# Recognition of a TonB-dependent receptor by a nanobody

The target was a TonB-dependent receptor from a Porphyromonadaceae bacterium, possibly a single domain of it.

Target sequence: MKKILITGLFLLSMLQLSAQELAGAFKEGNDSISFAGNKVIFNLSDFSGLSNIKTGEGEFEQTGRYLLVHTNTYSGEKSSFEPSDATLKDSTVIKVVSNNHYVLPGILVELLNKSHKTIAGKVSDENGIVYVEKDPKIVHIKISALGYDEIEFPYNPQQDYLVSVVKKDIIENQTVAFKIDKPDEETLSILLLSDEFEAKNNLEKALEKLDKRAVKNNQLPKQLKKVYIPIYYR

Starting nanobody, numbered sequentially along the chain: EVQLQASGGGLVQPGGSLRLSCAASGIISRITMMSWYRQAPGKQREVVATIFSSGRITYQDSVEGRFTISRDMAKNTVYLQMNSLKPEDTAVYFCNALVKGDTYYDYWGQGTQVTVSS

This is the structural model for those sequences.
């Protein structure tokens, strides 16, 4: 048998093996990514030193050592609100909690006009409560904070609100670029390159530029371990 | 005012099950959510599961898939079904209700001990 034929078969085997490696679930602590068919769900802590969880789901494509995730509308838990009848004549009461239902002090509640512009802001107290003077110029309420999923909803002056915010940076309708490596069958090495990637001309050159920037910034990948999650139906 | 009566704790082996109950009385029509909290020795009280008046449910990550919160509207009672119990689930469990009056008020039941030991 010729040396060239053996070398060619070996390269094809490595390419096929690499393409097959993006299946199943990988986890380490609170970090996770799961692949099923051409779909992916990820929850990855922020690589910038803040303890924010970046979350997204959608279809993925792989090009070399790069993973592109085209996120769609997130199907999991988002920030939400529960109205109750207003009791105070001159004030609206807003209670802010996390999705784990911890009271959230120091959260900015913005009051928006018809044009969605902020006309006032109030910060939640130590009980997570904001008192808002009723004003006919107020049309929307917005709650945003670093590391939380933002929520905005219509204001009704006859209602008070319980607002539950999710501690995730939910990425929707974006292309998220990762660098990946599989040193073995049980380990996925992953690094966030961009959470809003655009390539206008040369995809590979754009990704290599981001990769070089990550190296210059001493960004380190996460090492995730393959897991098997039993599914019980009742 | 709202009064909460929690019950159903006990001693169970790892992998076992318990069901906690929290009966609400008083001005219950103003309850916006009910939650189960727990506090292990030397630890801070943490939320375990919540049910909103709308019927929306949330869980702490460590109990999701093992614990189930449910509500009996006729009895004004919230349940926590705890399956596949682990030693780390050992704690005093407390019921909480968030009540909308002129502002939001928290009401607490007494604790019920859950012990998971071999």
């Amino acid at each position: 048998m010729k040396k060239i034929l053996i070398t060619g078969l070996f390269l094809l085997s490595m390419l096929q093996l690499s393409a097959q490696e993006l299946a199943g679930a990988f986890k380490e602590g609170n970090d996770s990514i799961s692949f099923a068919g051409n779909k992916v769900i990820f929850n990855l802590s922020d690589f910038s030193g803040l303890s924010n969880i970046k979350t997204g789901e959608g279809e993925f494509e792989q090009t070399g050592r790069y993973l592109l995730v085209h996120t769609n509308t997130y199907s999991g838990e988002k920030s939400s609100f529960e109205p109750s009848d207003a009791t105070l004549k001159d004030s609206t009461v807003i209670k802010v909690v996390s999705n784990n239902h911890y009271v959230l002090p120091g959260i900015l509640v913005e009051l928006l006009n018809k044009s969605h512009k902020t006309i006032a802001g109030k910060v939640s107290d130590e009980n997570g409560i904001v008192y808002v003077e009723k004003d006919p110029k107020i049309v929307h309420i917005k709650i945003s904070a670093l590391g939380y999923d933002e929520i905005e909803f219509p204001y009704n002056p006859q209602q008070d609100y319980l607002v539950s915010v999710v501690k995730k940076d939910i990425i929707e309708n974006q292309t998220v670029a990762f660098k990946i490596d599989k040193p073995d069958e049980e380990t996925l090495s992953i690094l966030l390159l961009s959470d809003e990637f655009e390539a206008k001309n040369n995809l590979e050159k754009a990704l290599e530029k981001l990769d070089k920037r990550a190296v210059k910034n001493n960004q380190l990948p996460k090492q995730l371990k393959k897991v098997y999650i039993p599914i019980y139906y009742r | 005012e709202v009064q909460l009566q929690a019950s159903g704790g006990g001693l169970v082996q790892p992998g076992g099950s318990l069901r906690l109950s929290c009966a609400a009385s008083g001005i219950i029509s103003r309850i916006t959510m009910m939650s189960w909290y727990r506090q292990a020795p030397g630890k801070q009280r943490e939320v375990v599961a919540t049910i909103f008046s709308s019927g929306r449910i949330t869980y702490q990550d460590s109990v999701e898939g093992r614990f189930t919160i449910s509500r009996d509207m006729a009895k004004n009672t919230v349940y926590l079904q705890m399956n596949s119990l682990k030693p780390e689930d050992t704690a005093v469990y407390f019921c909480n209700a968030l009540v909308k009056g002129d502002t939001y008020y928290d009401y607490w039941g007494q604790g019920t001990q859950v012990t998971v030991s071999s």

All structures and outcomes here came from computation, and none was measured in an experiment.

## CDR1 and CDR2 beside the target's Glu82

The Thr32Phe + Phe52Arg variant was predicted to bind more tightly than the starting design. In CDR1, Thr32 had only grazed the target's Ser84 and Leu162, whereas the larger phenylalanine lay against both, and against Glu82 and Pro83. In CDR2, Phe52 had rested on the target's Glu82, His101 and Leu162. Arginine kept only Glu82, but added a salt bridge to it. Elsewhere, the binder's Tyr104 gained a hydrogen bond to Ser84, while its Arg56 lost a salt bridge to the target's Glu77. Fuller packing and charge pairing were both plausible causes of the gain, and their shares could not be separated. This variant became the working design.

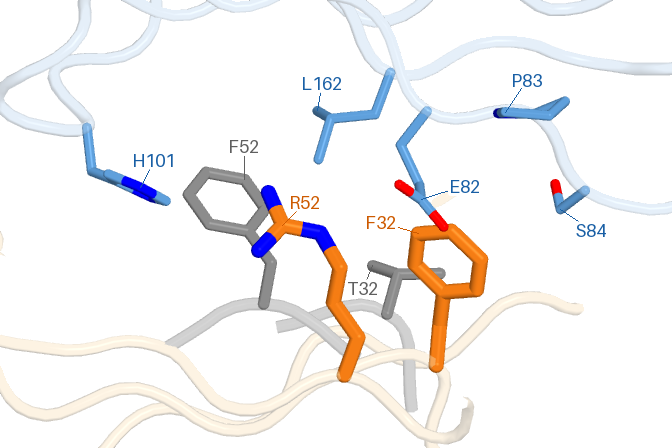
Thr32Phe + Phe52Arg near the target's Glu82, Pro83, Ser84, His101 and Leu162, with old side chains in gray, new ones in orange and target residues in blue. Each close-up shows one of several predicted models, with close polar atoms joined by dashes; the text follows the consensus of the predictions, so the two can differ.

## CDR3 along the target's strands and the Thr87 loop

With Asp106Tyr, predicted engagement fell sharply relative to the working design. The binder's Asp106 had formed a salt bridge with the target's Lys95. The variant yielded no reliable bound structure, so the tyrosine's contacts were unknown, but a bulky neutral ring could not have preserved that charge pair. Asp106 stayed.

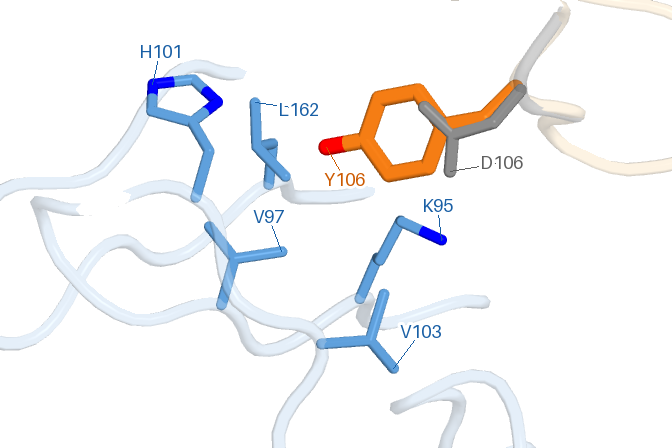
Asp106Tyr laid onto the working design's pose, with the target's Lys95, Val97, His101, Val103 and Leu162.

The Leu98Tyr replacement made the modelled hold on the target far looser. Leu98 of CDR3 had nestled against the target's Lys95 and Leu162, and with tyrosine the nanobody could not be placed with confidence. A longer, rigid side chain with a polar tip may have fitted poorly in a space that suited leucine, which was retained.

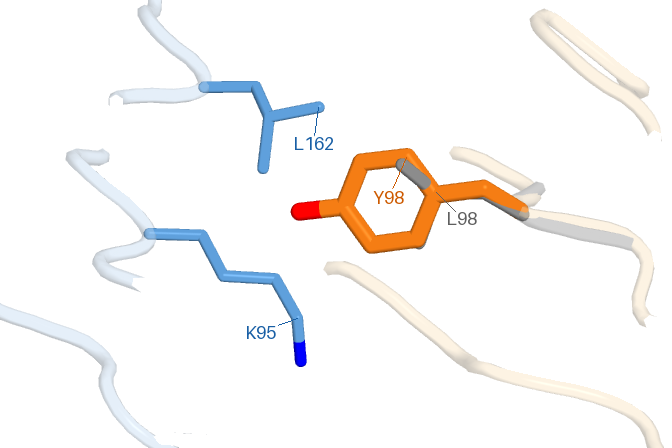
Leu98Tyr laid onto the working design's pose, beside the target's Lys95 and Leu162.

The Lys100Arg + Gly101His variant was expected to bind much more weakly than the working design. The binder's Lys100 had made a salt bridge with the target's Asp160 and a hydrogen bond to Thr87, which the backbone of the binder's Gly101 also bonded. No dependable pose emerged, even though arginine preserved the positive charge. Its broader head or the added histidine ring might have disturbed the loop, and neither replacement was kept.

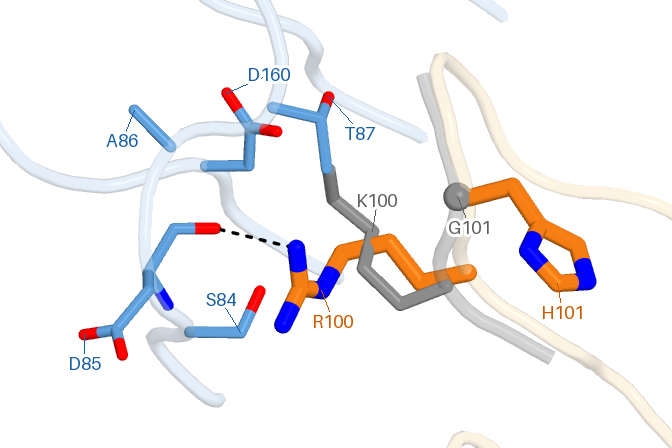
Lys100Arg + Gly101His near the target's Ser84, Asp85, Ala86, Thr87 and Asp160.

For Phe32Tyr + Thr103Ile, computed engagement dropped steeply. Phe32 had covered the target's Glu82, Pro83, Ser84 and Leu162, while Thr103 in CDR3 had leaned on the target's Tyr131 and formed a hydrogen bond with it. The variant's binding mode was unresolved. Isoleucine lacks threonine's hydroxyl, which offered one explanation, but the hydroxyl added at position 32 could also have mattered. The pair was discarded.

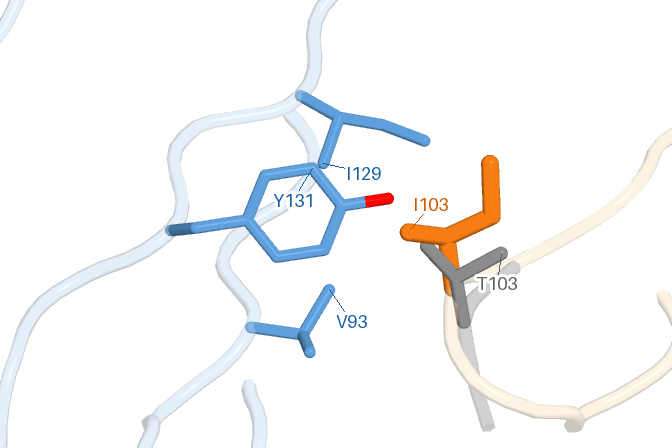
Thr103Ile laid onto the working design's pose, with the target's Val93, Ile129 and Tyr131.

Tyr104Gly greatly loosened the predicted hold. Tyr104 of CDR3 had lain against the target's Val93, Lys95, Asp160 and Tyr161, with hydrogen bonds to Ser84 and to the backbone of Tyr161 and Leu162. Glycine removed the whole side chain and added flexibility, and no credible complex was obtained. The tyrosine appeared to be an anchor, and it remained.

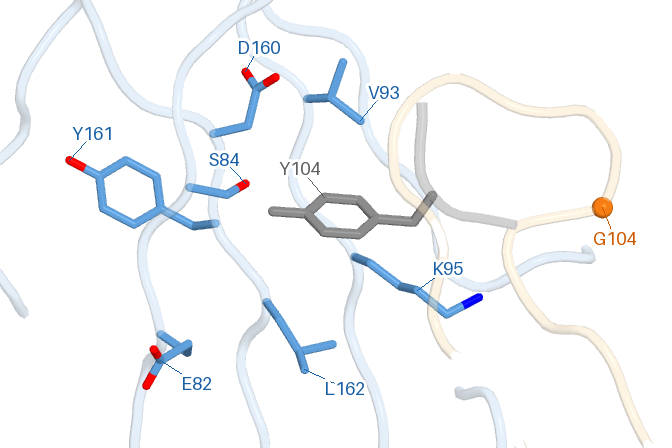
Tyr104Gly laid onto the working design's pose, among the target's Glu82, Ser84, Val93, Lys95, Asp160, Tyr161 and Leu162.

## The target's His101 and neighbouring surfaces

The Asn96Arg + Gly101Asp variant was predicted to bind more tightly than the working design. Asn96, at the base of CDR3, had made no lasting contact. The longer arginine reached the target's His101, resting against it and hydrogen-bonding to its backbone. The binder's Asp101 simply kept the backbone bond to Thr87 that glycine had made. In addition, framework Tyr37 gained a hydrogen bond to the backbone of the target's Asn100, and Tyr104 met the target's Ile129. The new contacts suggested a role for position 96, although it had not been changed alone. Both replacements entered the working design.

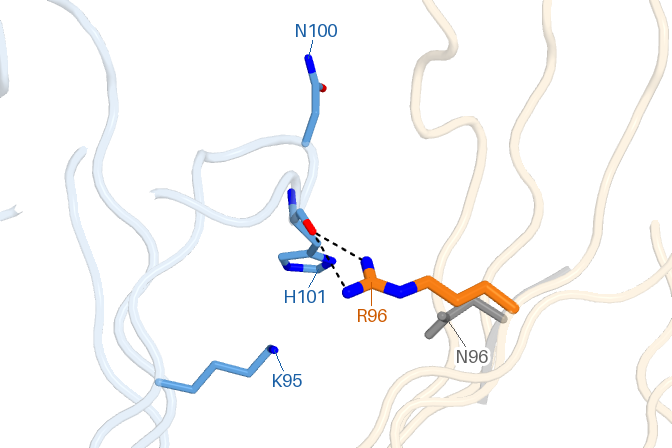
Asn96Arg beside the target's Lys95, Asn100 and His101.

With Phe32Ile + Arg52Thr, modelled engagement weakened. Phe32 had been lying on the target's Ser84 and Leu162, but isoleucine found no steady partner. Threonine scarcely reached Glu82, and the salt bridge made by Arg52 was gone. The binder's Met33 also parted from Leu162, and Tyr104 from Ile129. Both new side chains seemed too short to span the gap, though either could have caused the loss. Phe32 and Arg52 were retained.

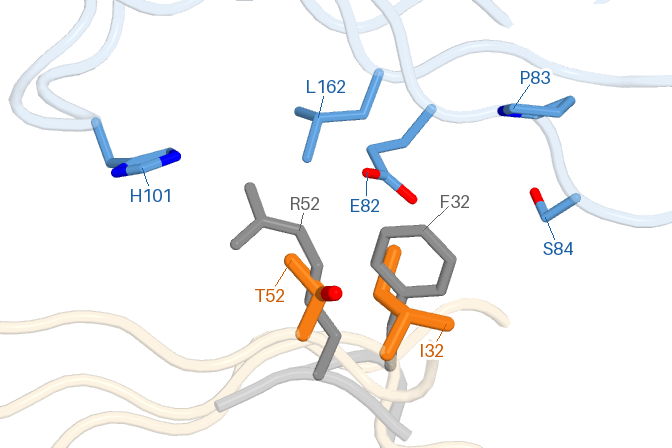
Phe32Ile + Arg52Thr near the target's Glu82, Pro83, Ser84, His101 and Leu162.

The Asp102Ser + Thr103Trp replacements left the computed hold much looser. The binder's Asp102 had only brushed the target's Thr87, Leu88 and Val93, while Thr103 had hydrogen-bonded to Tyr131. No trustworthy pose was found. This result and the earlier one with isoleucine both fitted a preference for a small polar residue at position 103, but each had involved a second replacement. The working design was unchanged.

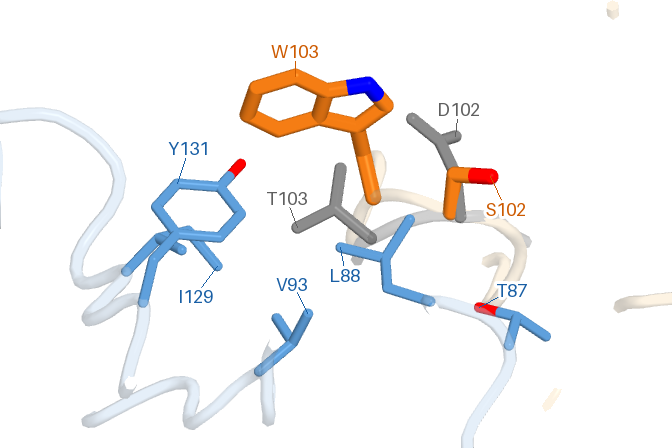
Asp102Ser + Thr103Trp laid onto the working design's pose, with the target's Thr87, Leu88, Val93, Ile129 and Tyr131.

The Tyr104Glu variant was expected to bind far more weakly. Tyrosine had combined its hydrogen bonds with packing on the target's Val93, Lys95, Ile129, Tyr161 and Leu162. Glutamate could in principle have paired with Lys95, yet the variant did not settle into a reliable pose. As with glycine, loss of the ring was a likely cause, perhaps compounded by placing a charge among largely nonpolar neighbours. Tyr104 was kept.

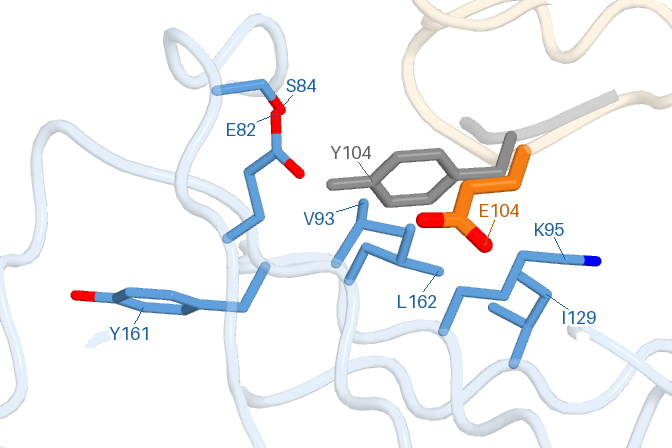
Tyr104Glu laid onto the working design's pose, among the target's Glu82, Ser84, Val93, Lys95, Ile129, Tyr161 and Leu162.

With Arg96Phe, predicted engagement rose sharply. Phenylalanine still lay against the target's His101, though it gave up arginine's hydrogen bond to the backbone. The binder's framework contacts also changed: Tyr37 traded its hydrogen bond for packing on the target's Asn100 and His101, and Arg45 gained a backbone hydrogen bond to Asn100. The binder's Met33 lost touch with His101 and Leu162. A flat, uncharged ring probably complemented the histidine better and let the framework settle against this edge of the target. Phe96 was carried forward.

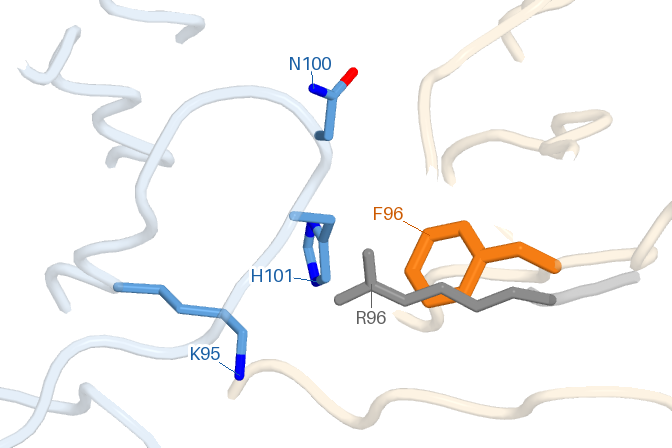
Arg96Phe beside the target's Lys95, Asn100 and His101.

## Aromatic side chains of CDR1 and CDR3

Phe32Ser + Tyr104Phe made the modelled hold far looser than that of the working design. Serine lost the packing of Phe32 on the target's Glu82 and Ser84, and only skimmed Leu162. Phe104 still touched Val93, Lys95, Tyr161 and Leu162, but it lost Ile129, Asp160 and all of tyrosine's hydrogen bonds. The nanobody shifted, gaining a few contacts elsewhere while giving up the newly won ones of Tyr37 and Arg45. The tyrosine hydroxyl may have helped fix the orientation, although the smaller residue at position 32 confounded that reading. The variant was set aside.

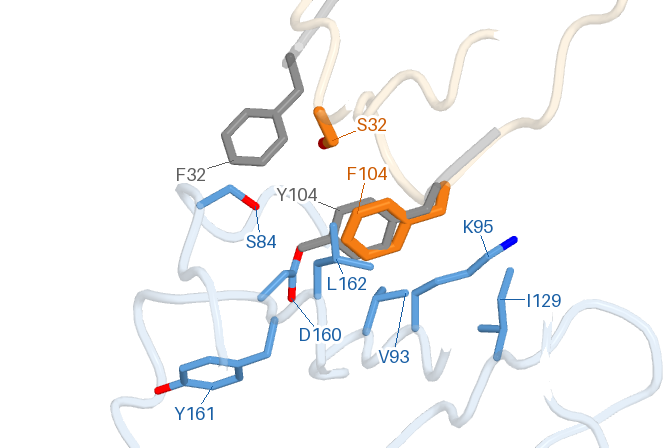
Phe32Ser + Tyr104Phe, with the target's Ser84, Val93, Lys95, Ile129, Asp160, Tyr161 and Leu162.

The Phe32Met + Tyr104Trp variant was predicted to bind more weakly than the working design. Methionine kept contact with the target's Glu82 but not Ser84. Tryptophan covered the same residues as tyrosine, but exchanged the hydrogen bonds to Ser84, Tyr161 and Leu162 for a bond to the backbone of Val93. The pose again moved, rearranging the contacts of the binder's Tyr37 and breaking the backbone bond from Arg45 to the target's Asn100. Preserved packing may explain why this loss was milder than the preceding one, though both positions differed. Neither replacement was adopted.

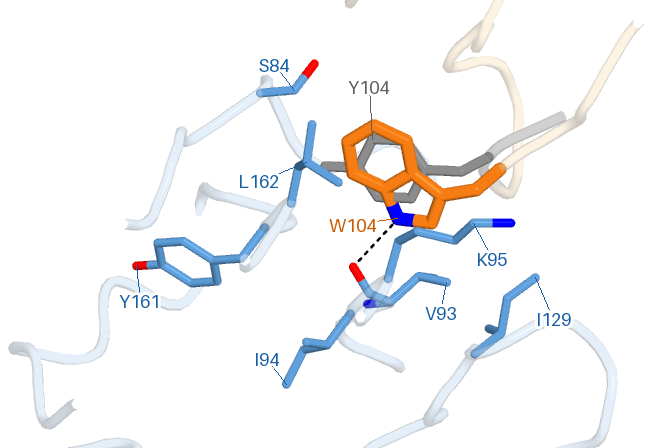
Tyr104Trp among the target's Ser84, Val93, Ile94, Lys95, Ile129, Tyr161 and Leu162.

With Phe96Trp, computed engagement fell steeply. Tryptophan rested on the target's His101 as phenylalanine had, so the direct contact did not explain the result. However, the binder's Arg45 lost its hydrogen bonds to the target's Asn100 and His101. Gains by Met33, Tyr37 and Asp102 of the binder evidently did not compensate. The larger ring may have pushed the framework out of position, and Phe96 stayed.

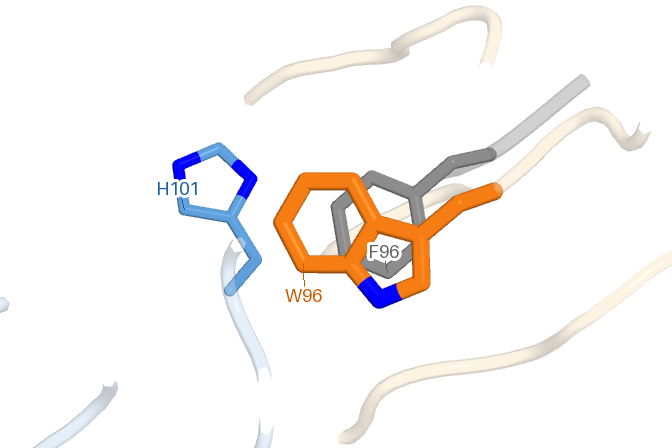
Phe96Trp against the target's His101.

## What the target asked of a binder

The best design carried Thr32Phe, Phe52Arg, Asn96Phe and Gly101Asp. Its interface was modelled with confidence, and it was predicted to bind far more tightly than the starting nanobody.

Final sequence: EVQLQASGGGLVQPGGSLRLSCAASGIISRIFMMSWYRQAPGKQREVVATIRSSGRITYQDSVEGRFTISRDMAKNTVYLQMNSLKPEDTAVYFCFALVKDDTYYDYWGQGTQVTVSS

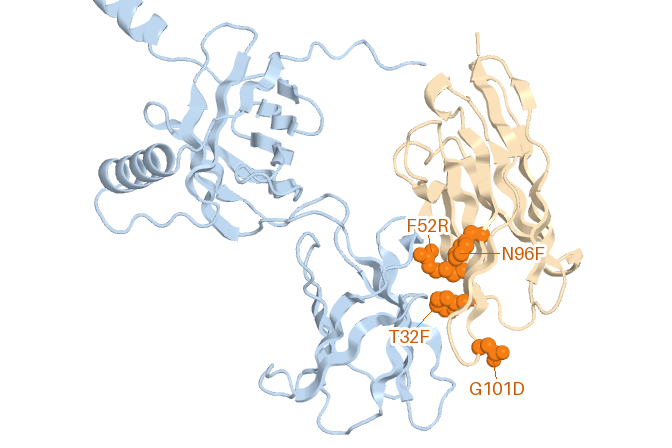
The final complex, with the target in pale blue, the binder in pale orange and side chains that differ from the start as orange spheres.

The predictions favored a CDR3 anchored by Tyr104, which supplied both a ring for the surface around the target's Val93 and Leu162 and a set of hydrogen bonds. They also favored phenylalanine at binder position 96, against the target's His101, with framework Tyr37 and Arg45 engaging the stretch around Asn100. Leu98 suited the space beside Leu162, and Asp106 supplied the countercharge to the target's Lys95.

Paired replacements gave less certain support to other binder residues: Phe32 over the target's Glu82 and Ser84, Arg52 opposite Glu82, Lys100 opposite Asp160, and the small, polar Thr103 beside Tyr131. The binder's Asp101 bonded to Thr87 through its backbone, and its side chain had no demonstrated role.

The predictions argued against removing the ring at position 104, losing the salt bridges, or adding bulk without regard to fit, as with tyrosine at 98 or tryptophan at 96. The favored side chains reached the target while preserving the hydrogen bonds around them.